# Fitting a nanobody to a charged face of a DUF2262 protein

This site on a DUF2262 domain-containing protein from Pseudoglutamicibacter cumminsii poses a mixed chemical problem. Its strands and loops carry many acidic side chains, interspersed with arginines and aromatic rings. A binder has to cover the nonpolar surface while compensating any charged group it takes away from water.

Target sequence: MNYEFHDFETLVEIPGEGQVRLILSDDLDAAYAPLSPEMTARIAEALEKAPEWLAVARQRIREEFPDGEEPELTSVCVLSEPPEPLRFGVSFWLAEDRDHGRGLQFAATETEGYTVVEYGGAEVAFY

Starting nanobody: EVQLQESGGGLVQAGGSLRLSCAASGRTSSIFRMGWFRQAPGKEREFVAEINWIGGSTYYADSVKGRFTISRDNAKNTVYLQMNSLKPEDTAVYYCAATDIRTFEPAYWGQGTQVTVSS

Modelled complex:
């Protein structure tokens, strides 16, 4: 996997979701240099496992909007770099609240995949 | 920074059509949605239509569904609003707005273009 970022953003294809923005937090040293192989590999793994964290994210949104339409994934934001554990945010567009959307932050775990560590409006995905 | 420039407004008879354009310039890679709002004299600004920049999903106010169509040309960083079957009630200043992917609220606004529908 090779990612070419412009203004901290690039487009990636996520099966079942189409093209989605992949964003590097501008707080990361990695946002200002070519990505290391380690950073590239862990981003690729997270994107490959999107069905896992999408299911978790959509379930969390469904708790707030039980009769809502399926949320549209809009971005994935990388919030950490090695040696820190993987942390990333995801944002969603919602028909039920199109001006705020929803955002979640995930921490990757060794055994169970992905833990929601914050939930809120779409801005939560980015810090 | 993103700058937005509307064009295409004017005077038209009821039942007629107009096509508005909004060209974006500056840091356009951060745009998530673009769309149109309108404001009639003495009224609050209201949502008309929006389109998601990458996926192309569209959303319309109930008052314009079936008559207005929003579209985009990402190569030109431009959105269009095709307005058909215009009514005097559509008379307003139409504003283009763009939403940064991080804020989800309209962050950038154009100067507005007048649409006047005469009976």
């Amino acid at each position: 996997m090779n990612y070419e970022f412009h203004d901290f953003e690039t487009l990636v294809e996520i099966p079942g979701e189409g093209q989605v923005r992949l964003i590097l937090s501008d707080d990361l040293d990695a946002a200002y240099a070519p990505l290391s192989p380690e950073m590239t590999a862990r981003i690729a793994e997270a994107l490959e496992k999107a069905p896992e964290w999408l299911a978790v994210a959509r379930q969390r949104i469904r708790e707030e909007f039980p009769d809502g339409e399926e949320p549209e994934l809009t971005s994935v934001c990388v919030l950490s770099e090695p040696p820190e554990p993987l942390r990333f945010g995801v944002s969603f567009w919602l028909a039920e609240d199109r001006d705020h959307g929803r955002g979640l932050q995930f921490a990757a775990t060794e055994t169970e995949g992905y833990t929601v560590v914050e939930y809120g409006g779409a801005e939560v995905a980015f810090y | 920074e993103v700058q937005l420039q509307e064009s295409g407004g004017g005077l038209v008879q009821a039942g007629g059509s107009l096509r508005l354009s909004c060209a974006a310039s500056g840091r356009t890679s951060s745009i998530f949605r673009m769309g149109w709002f309108r404001q009639a004299p003495g009224k609050e600004r209201e949502f008309v239509a929006e389109i998601n920049w990458i996926g192309g999903s569209t959303y319309y106010a109930d008052s314009v569904k079936g008559r207005f169509t929003i579209s985009r040309d990402n190569a030109k960083n431009t959105v269009y609003l095709q307005m058909n079957s215009l009514k005097p009630e559509d008379t307003a200043v139409y504003y283009c707005a763009a939403t940064d992917i991080r804020t989800f609220e309209p962050a950038y606004w154009g100067q507005g273009t007048q649409v006047t529908v005469s009976s």

Residues are numbered sequentially along each chain, without an antibody numbering scheme. All structures and all gains or losses in binding are computed, and none has been checked by experiment. Each mutant is compared with the template, meaning the best design so far.

## 1. I31H + N52L

This pair is expected to hurt badly. In the template, the backbone of CDR1 Ile31 hydrogen-bonds to the target's Arg21, and CDR2 Asn52 hydrogen-bonds to its Glu72. The mutant has no reliable binding pose. Leucine cannot donate a side-chain hydrogen bond, which may matter, but the two effects cannot be separated.

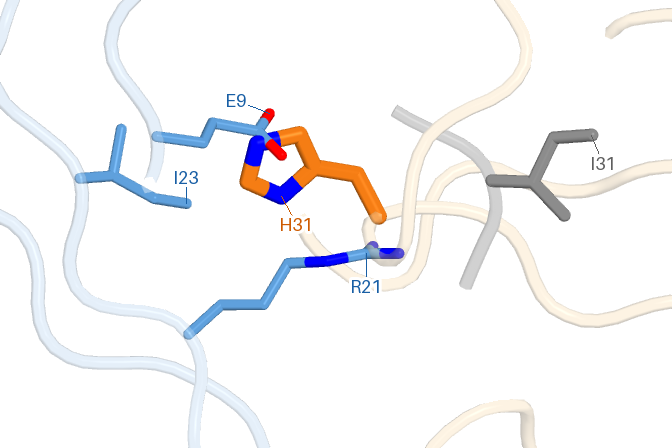
I31H laid onto the template's pose near Glu9, Arg21 and Ile23, with the old side chain gray, the new one orange and target residues blue. Here and below, any dashes link polar atoms that lie close in one sampled model; the text goes by what most predictions agree on, which may be fewer bonds.

## 2. R27K + I31L + G55R + E105L

The calculation strongly favors this mutant. In CDR2, Gly55 has no steady contact, whereas Arg55 forms a salt bridge and a backbone hydrogen bond with the target's Glu17 and lies against Glu72. In CDR1, Lys27 turns simple packing on the target's Asp7 into a salt bridge, and Leu31 keeps the backbone bond to Arg21.

CDR3 position 105 only grazes the target's Asp99 either way, but leucine removes a negative charge beside it. Better charge matching is a plausible explanation, though no mutation is isolated. All four enter the template.

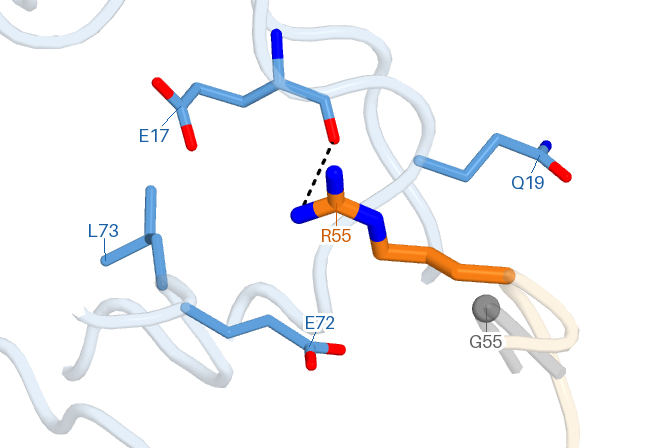
G55R beside the target's Glu17, Gln19, Glu72 and Leu73.

## 3. S30E + R33Y + E50W + R102N

A much weaker binder is expected, with no dependable pose. Three salt bridges in the template lose their binder partner: Arg33 (CDR1) with the target's Glu72, Glu50 (CDR2) with Arg98, and Arg102 (CDR3) with Glu9. Glu30 also puts an acid where serine brushes the target's Glu9. Any of these could contribute.

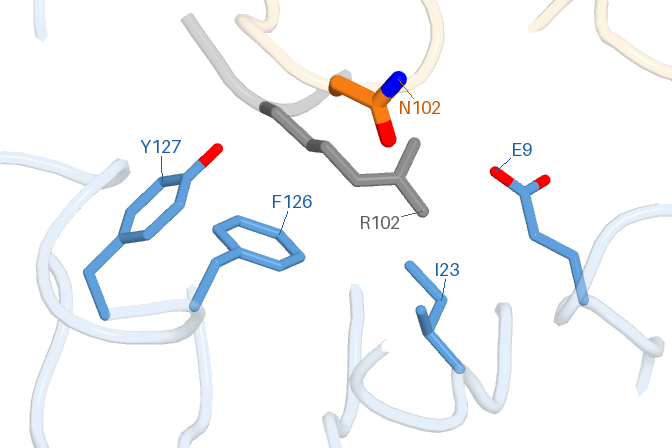
R102N laid onto the template's pose near the target's Glu9, Ile23, Phe126 and Tyr127.

## 4. K27R + L31I + N52D

These mutations are expected to help. Two restore starting residues, keeping the salt bridge to the target's Asp7 and the backbone bond to Arg21. Asp52 replaces a hydrogen bond to the target's Glu72 with a close approach of like charges, normally a penalty.

The binder's Phe32 regains contact with Trp93, and Arg55 gains a bond to the Gln19 backbone, but salt bridges to Glu17 and Glu72 disappear. The contacts do not readily explain the gain. This mutant becomes the template.

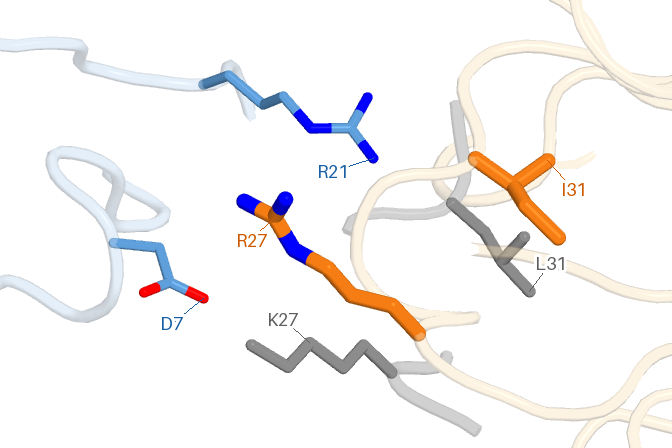
K27R and L31I with the target's Asp7 and Arg21.

## 5. F32Y + F104K

The calculation heavily disfavors this pair and finds no trustworthy pose. CDR3 Phe104 normally nestles among the target's Thr74, Phe92, Trp93, His100, Gly101 and Ala122, and lysine would bring a charge into that largely nonpolar pocket. That seems the likelier problem, although Tyr32 also adds a hydroxyl to a CDR1 ring resting on Thr74 and Trp93.

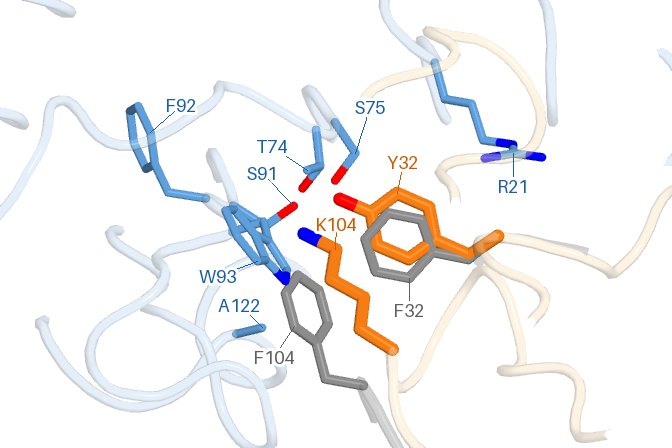
F104K and F32Y laid onto the template's pose near the target's Thr74, Phe92, Trp93 and Ala122.

## 6. I31M + T99I

This mutant is expected to be a stronger binder. Met31 keeps the backbone bond to the target's Arg21, and CDR3 position 99 has no steady target contact before or after. Elsewhere, the binder's Glu50 gains a hydrogen bond to Trp93 and Arg102 gains a backbone-to-backbone bond with Glu123, while the Phe32–Trp93 and Arg55–Gln19 contacts go. The benefit may be indirect, through loop shape. Both mutations are carried forward.

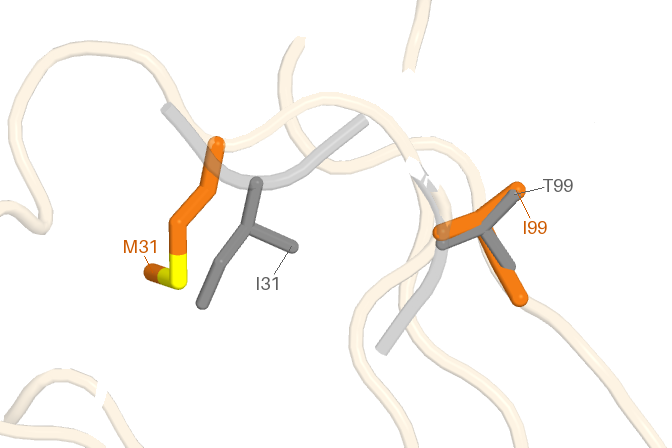
I31M and T99I, with no target residue close enough to be drawn.

## 7. R55K + I101D + L105Y

This combination is expected to hurt. Locally it looks attractive: CDR3 Asp101 adds a salt bridge to the target's Arg21, where isoleucine only packs, and Lys55 keeps the backbone bonds to Glu17 and Leu73 while adding Gln19. However, Tyr105 makes less contact with the target's Asp99, and CDR1 loses its Arg27–Asp7, Ser29–Arg21 and Phe32–Thr74 interactions. The new bonds apparently do not repay those losses.

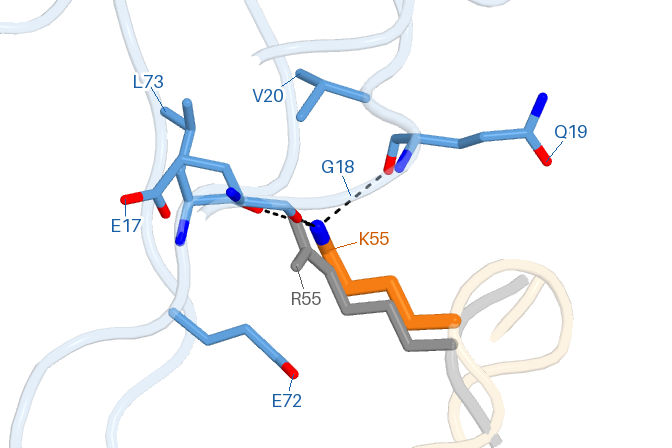
R55K beside the target's Glu17, Gln19, Glu72 and Leu73.

## 8. S29K + R33L + I54F + S57T

Predicted binding is much weaker. In CDR1, Lys29 loses the backbone bond to the target's Arg21, and Leu33 loses contact with Trp93. In CDR2, Phe54 spreads from the target's Leu11 onto Thr10 and Arg21, but Thr57 lacks serine's hydrogen bond to Glu72. The binder's Tyr59 also leaves Ala95 and Arg98, suggesting that extra contact at one edge cannot replace the grip around Trp93.

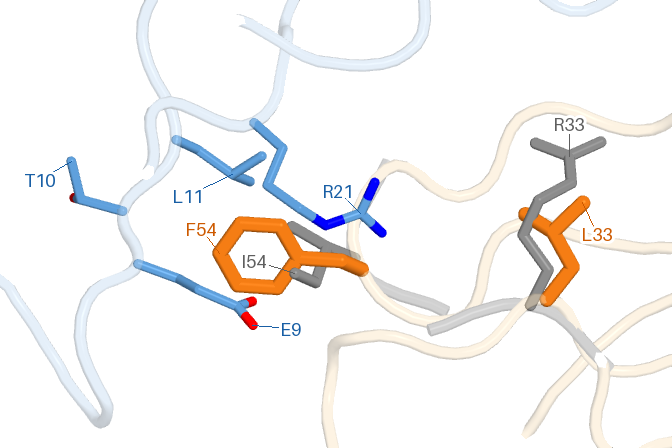
I54F and R33L, with the old binder laid onto the new pose, near the target's Glu9, Thr10, Leu11 and Arg21.

## 9. F32A + I54D + S57G + F104W

The calculation is strongly against this set. Asp54 gains a salt bridge with the target's Arg21, but Ala32 gives up Thr74 and Gly57 loses the bond to Glu72. Trp104 still occupies the pocket, yet no longer reaches the target's Phe92 or Gly101, and the binder's Arg102 loses its bond to Glu123. The larger ring may seat less well.

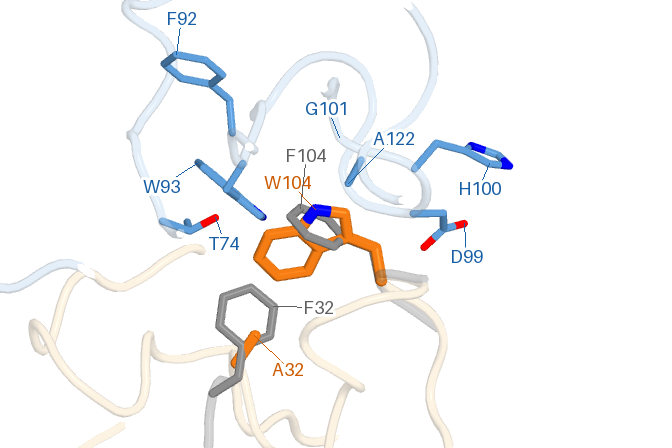
F104W and F32A near the target's Thr74, Phe92, Trp93, His100 and Ala122.

## 10. S29G + R33G + I54M + R102K

These mutations are expected to hurt severely, and the pose becomes uncertain. Two glycines could loosen CDR1, which bonds to the target's Arg21 and rests on Trp93. Met54 replaces the branched side chain against Leu11. Lys102 keeps its charge but lacks the flat guanidinium group of the arginine that lies against the target's Phe126.

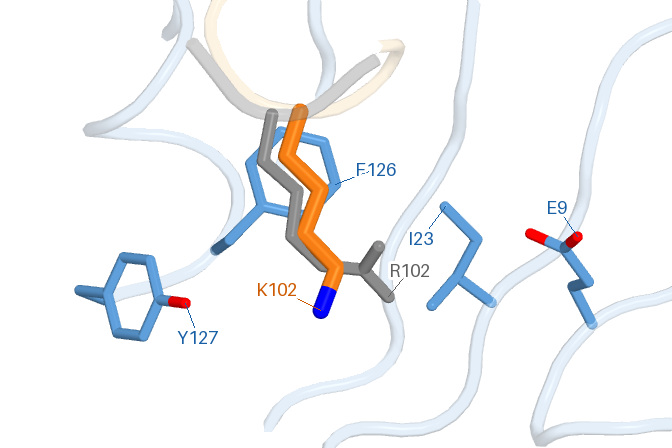
R102K near the target's Glu9, Ile23, Phe126 and Tyr127.

## 11. R33K + I54V + R55K + L105P

Although three mutations are conservative, a far weaker binder is expected. Lys33 only skims the target's Trp93, and Pro105 hardly reaches its Asp99. Val54 and Lys55 add contacts around the target's Gln19, but CDR1 trades both backbone bonds to Arg21 for bonds to Glu9, and Phe32 leaves Thr74. Preserving charge does not appear sufficient to preserve the fit.

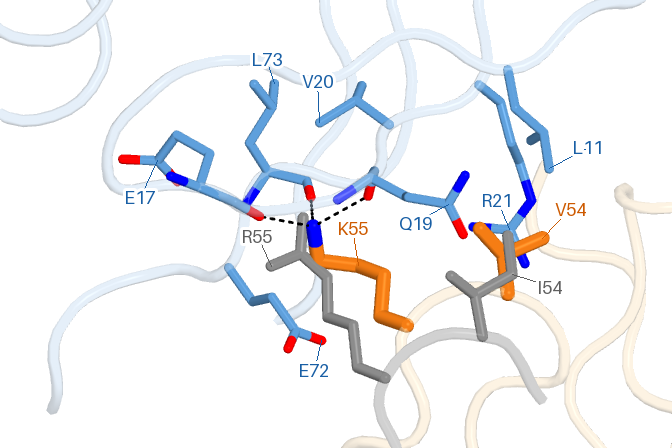
R55K and I54V near the target's Leu11, Glu17, Gln19, Arg21 and Glu72.

## 12. S29A + I54F + F104L + L105I

This mutant is strongly disfavored by the calculation. Leu104 retains the target's His100 and Ala122 but loses the rest of the pocket, including both Phe92 and Trp93, so hydrophobicity alone may not suffice there. Ala29 and Ile105 lose their contacts with the target's Arg21 and Asp99, respectively, while Phe54 adds packing on Arg21.

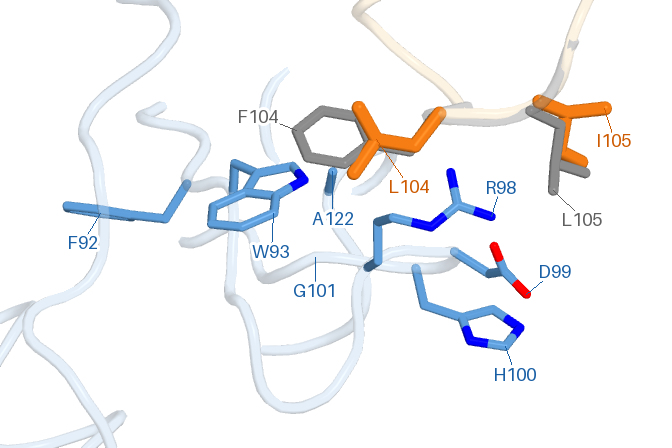
F104L and L105I near the target's Phe92, Trp93, Asp99, His100 and Ala122.

## 13. R33T + I54F + I101G + R102N

A large loss of binding is predicted, with no convincing pose. Three side chains shrink where the template covers the target's Trp93, Arg21 and Phe126, while position 54 grows beside Leu11. Removing two arginines also makes the binder less positive, which probably suits this acidic target poorly.

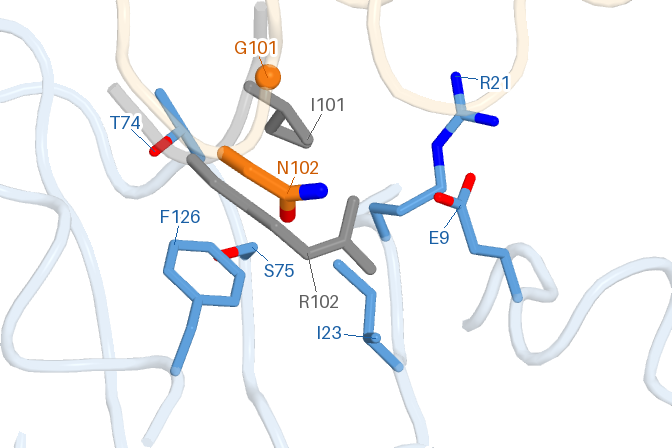
R102N and I101G laid onto the template's pose near the target's Glu9, Arg21, Ile23 and Phe126.

## 14. S30K + R33K + F104V

This trio is expected to hurt greatly, and its placement is unreliable. Valine is probably too short to fill the pocket around the binder's Phe104, and Lys33 alters the neighboring contact with the target's Trp93. Lys30 replaces a serine that only brushes Glu9 and Arg21, so its role is unclear.

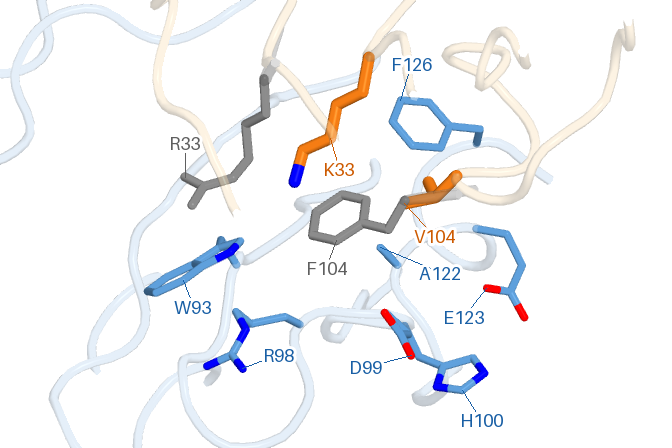
F104V and R33K near the target's Trp93, Arg98, His100 and Ala122.

## 15. S29Y + I54F + F104G + L105D

The calculation disfavors this mutant by a wide margin, and the nanobody docks differently. Gly104 leaves the pocket, and Asp105 loses contact with the target's Asp99. Phe54 moves from Leu11 to Thr74, Ala122 and Phe126, while Tyr29 bonds to Trp93 instead of Arg21. Removing the ring at 104 may let other aromatics claim that surface.

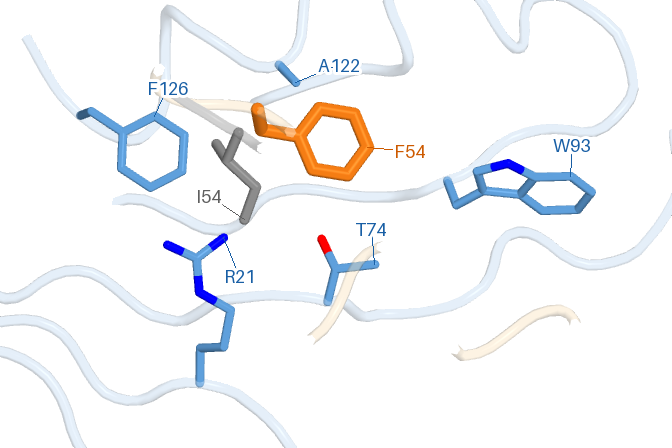
I54F, with the old binder laid onto the new pose, near the target's Thr74, Trp93, Ala122 and Phe126.

## 16. R33P + S57V

Much weaker binding is expected, and no pose is well supported. Proline removes the long side chain lying on the target's Trp93 and may distort the binder's backbone. Valine lacks the hydroxyl with which Ser57 bonds to the target's Glu72.

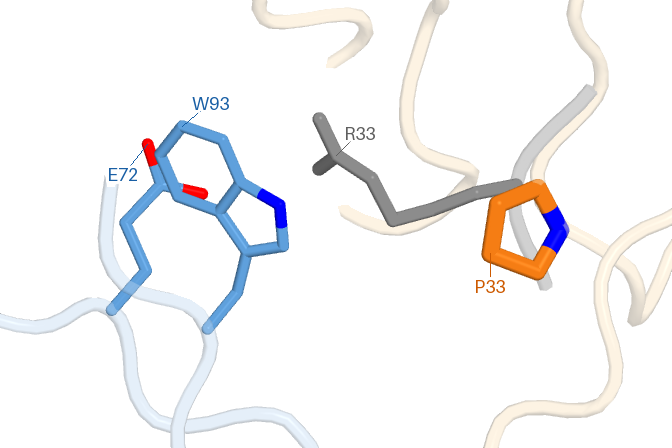
R33P laid onto the template's pose near the target's Glu72 and Trp93.

## 17. S29N + Y59R + F104V

These mutations are expected to do major harm, leaving the pose in doubt. CDR2 Tyr59 normally covers the target's Trp93, Ala95 and Arg98, so an arginine there could repel Arg98. Val104 again removes the ring from the pocket, and Asn29 alters a position whose backbone bonds to the target's Arg21.

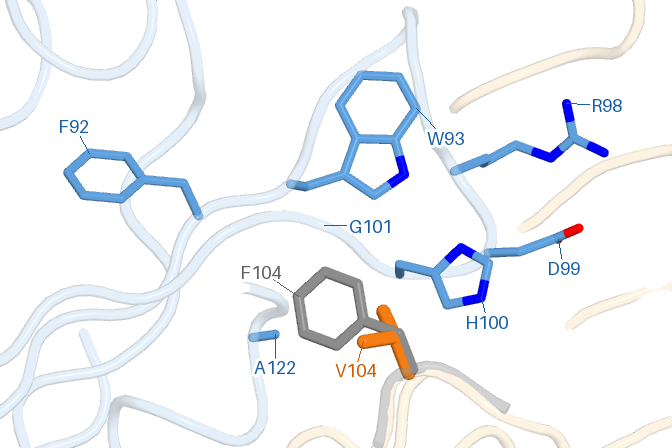
F104V near the target's Phe92, Trp93, His100 and Ala122.

## 18. E50W + F104M

The pair is heavily disfavored by the calculation, with no credible pose. Trp50 cannot reproduce glutamate's salt bridge to the target's Arg98, and its bulk may crowd Trp93. Met104 offers a flexible chain where the template inserts a flat ring. Either change could account for the loss.

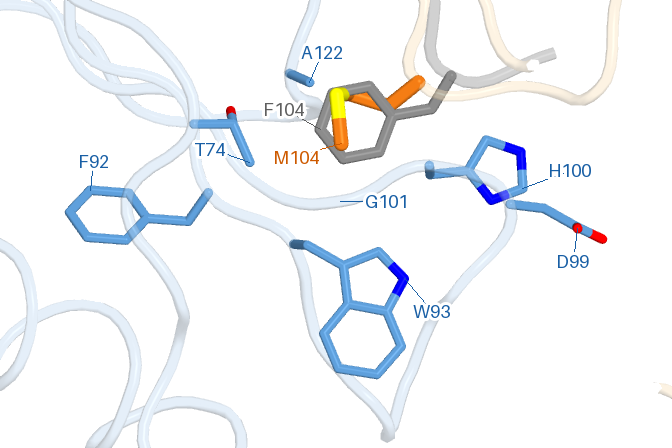
F104M near the target's Thr74, Phe92, Trp93, His100 and Ala122.

## The design that comes out ahead

Mutant 6 is the best overall, carrying I31M + N52D + G55R + T99I + E105L relative to the start. It is expected to be a much stronger binder than the starting nanobody, and its interface is modelled with confidence.

Final sequence: EVQLQESGGGLVQAGGSLRLSCAASGRTSSMFRMGWFRQAPGKEREFVAEIDWIRGSTYYADSVKGRFTISRDNAKNTVYLQMNSLKPEDTAVYYCAAIDIRTFLPAYWGQGTQVTVSS

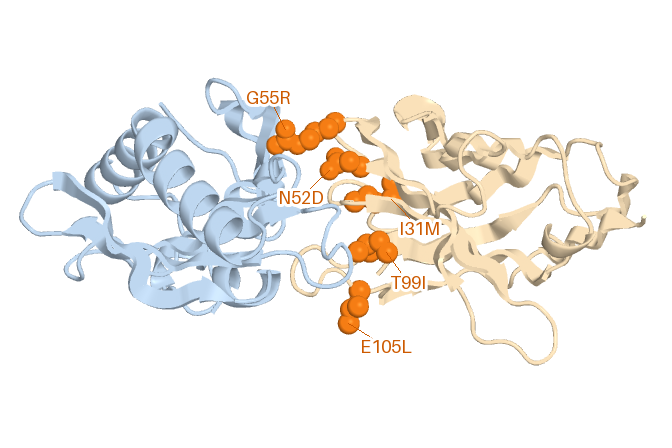
The final complex, with the target pale blue, the binder pale orange and side chains that differ from the start as orange spheres.

## What this target wants

The predictions favor phenylalanine at binder position 104, in the pocket lined by the target's Phe92, Trp93, His100 and Ala122. Around it, they favor Arg33 and Tyr59 against Trp93, an acid at 50 paired with Arg98, Phe32 on Thr74 and Arg102 against Phe126. Every mutant replacing one of these is strongly disfavored, though always with other mutations present.

Toward the edges, the favored designs have a basic residue at 27 for the target's Asp7, arginine at 55 reaching the Glu17 backbone, and uncharged leucine at 105 beside Asp99. Ser57 supplies a hydroxyl for Glu72. The CDR1 backbone at 29 and 31 holds the target's Arg21, with isoleucine, leucine or methionine tolerated at 31, and isoleucines at 54 and 101 provide nonpolar packing.

The predictions argue against resizing or charging the ring at 104, replacing Arg33, or putting bulk at 50. A new salt bridge to the target's Arg21 is also a poor bargain in both mutants that make one, since established contacts are lost alongside it.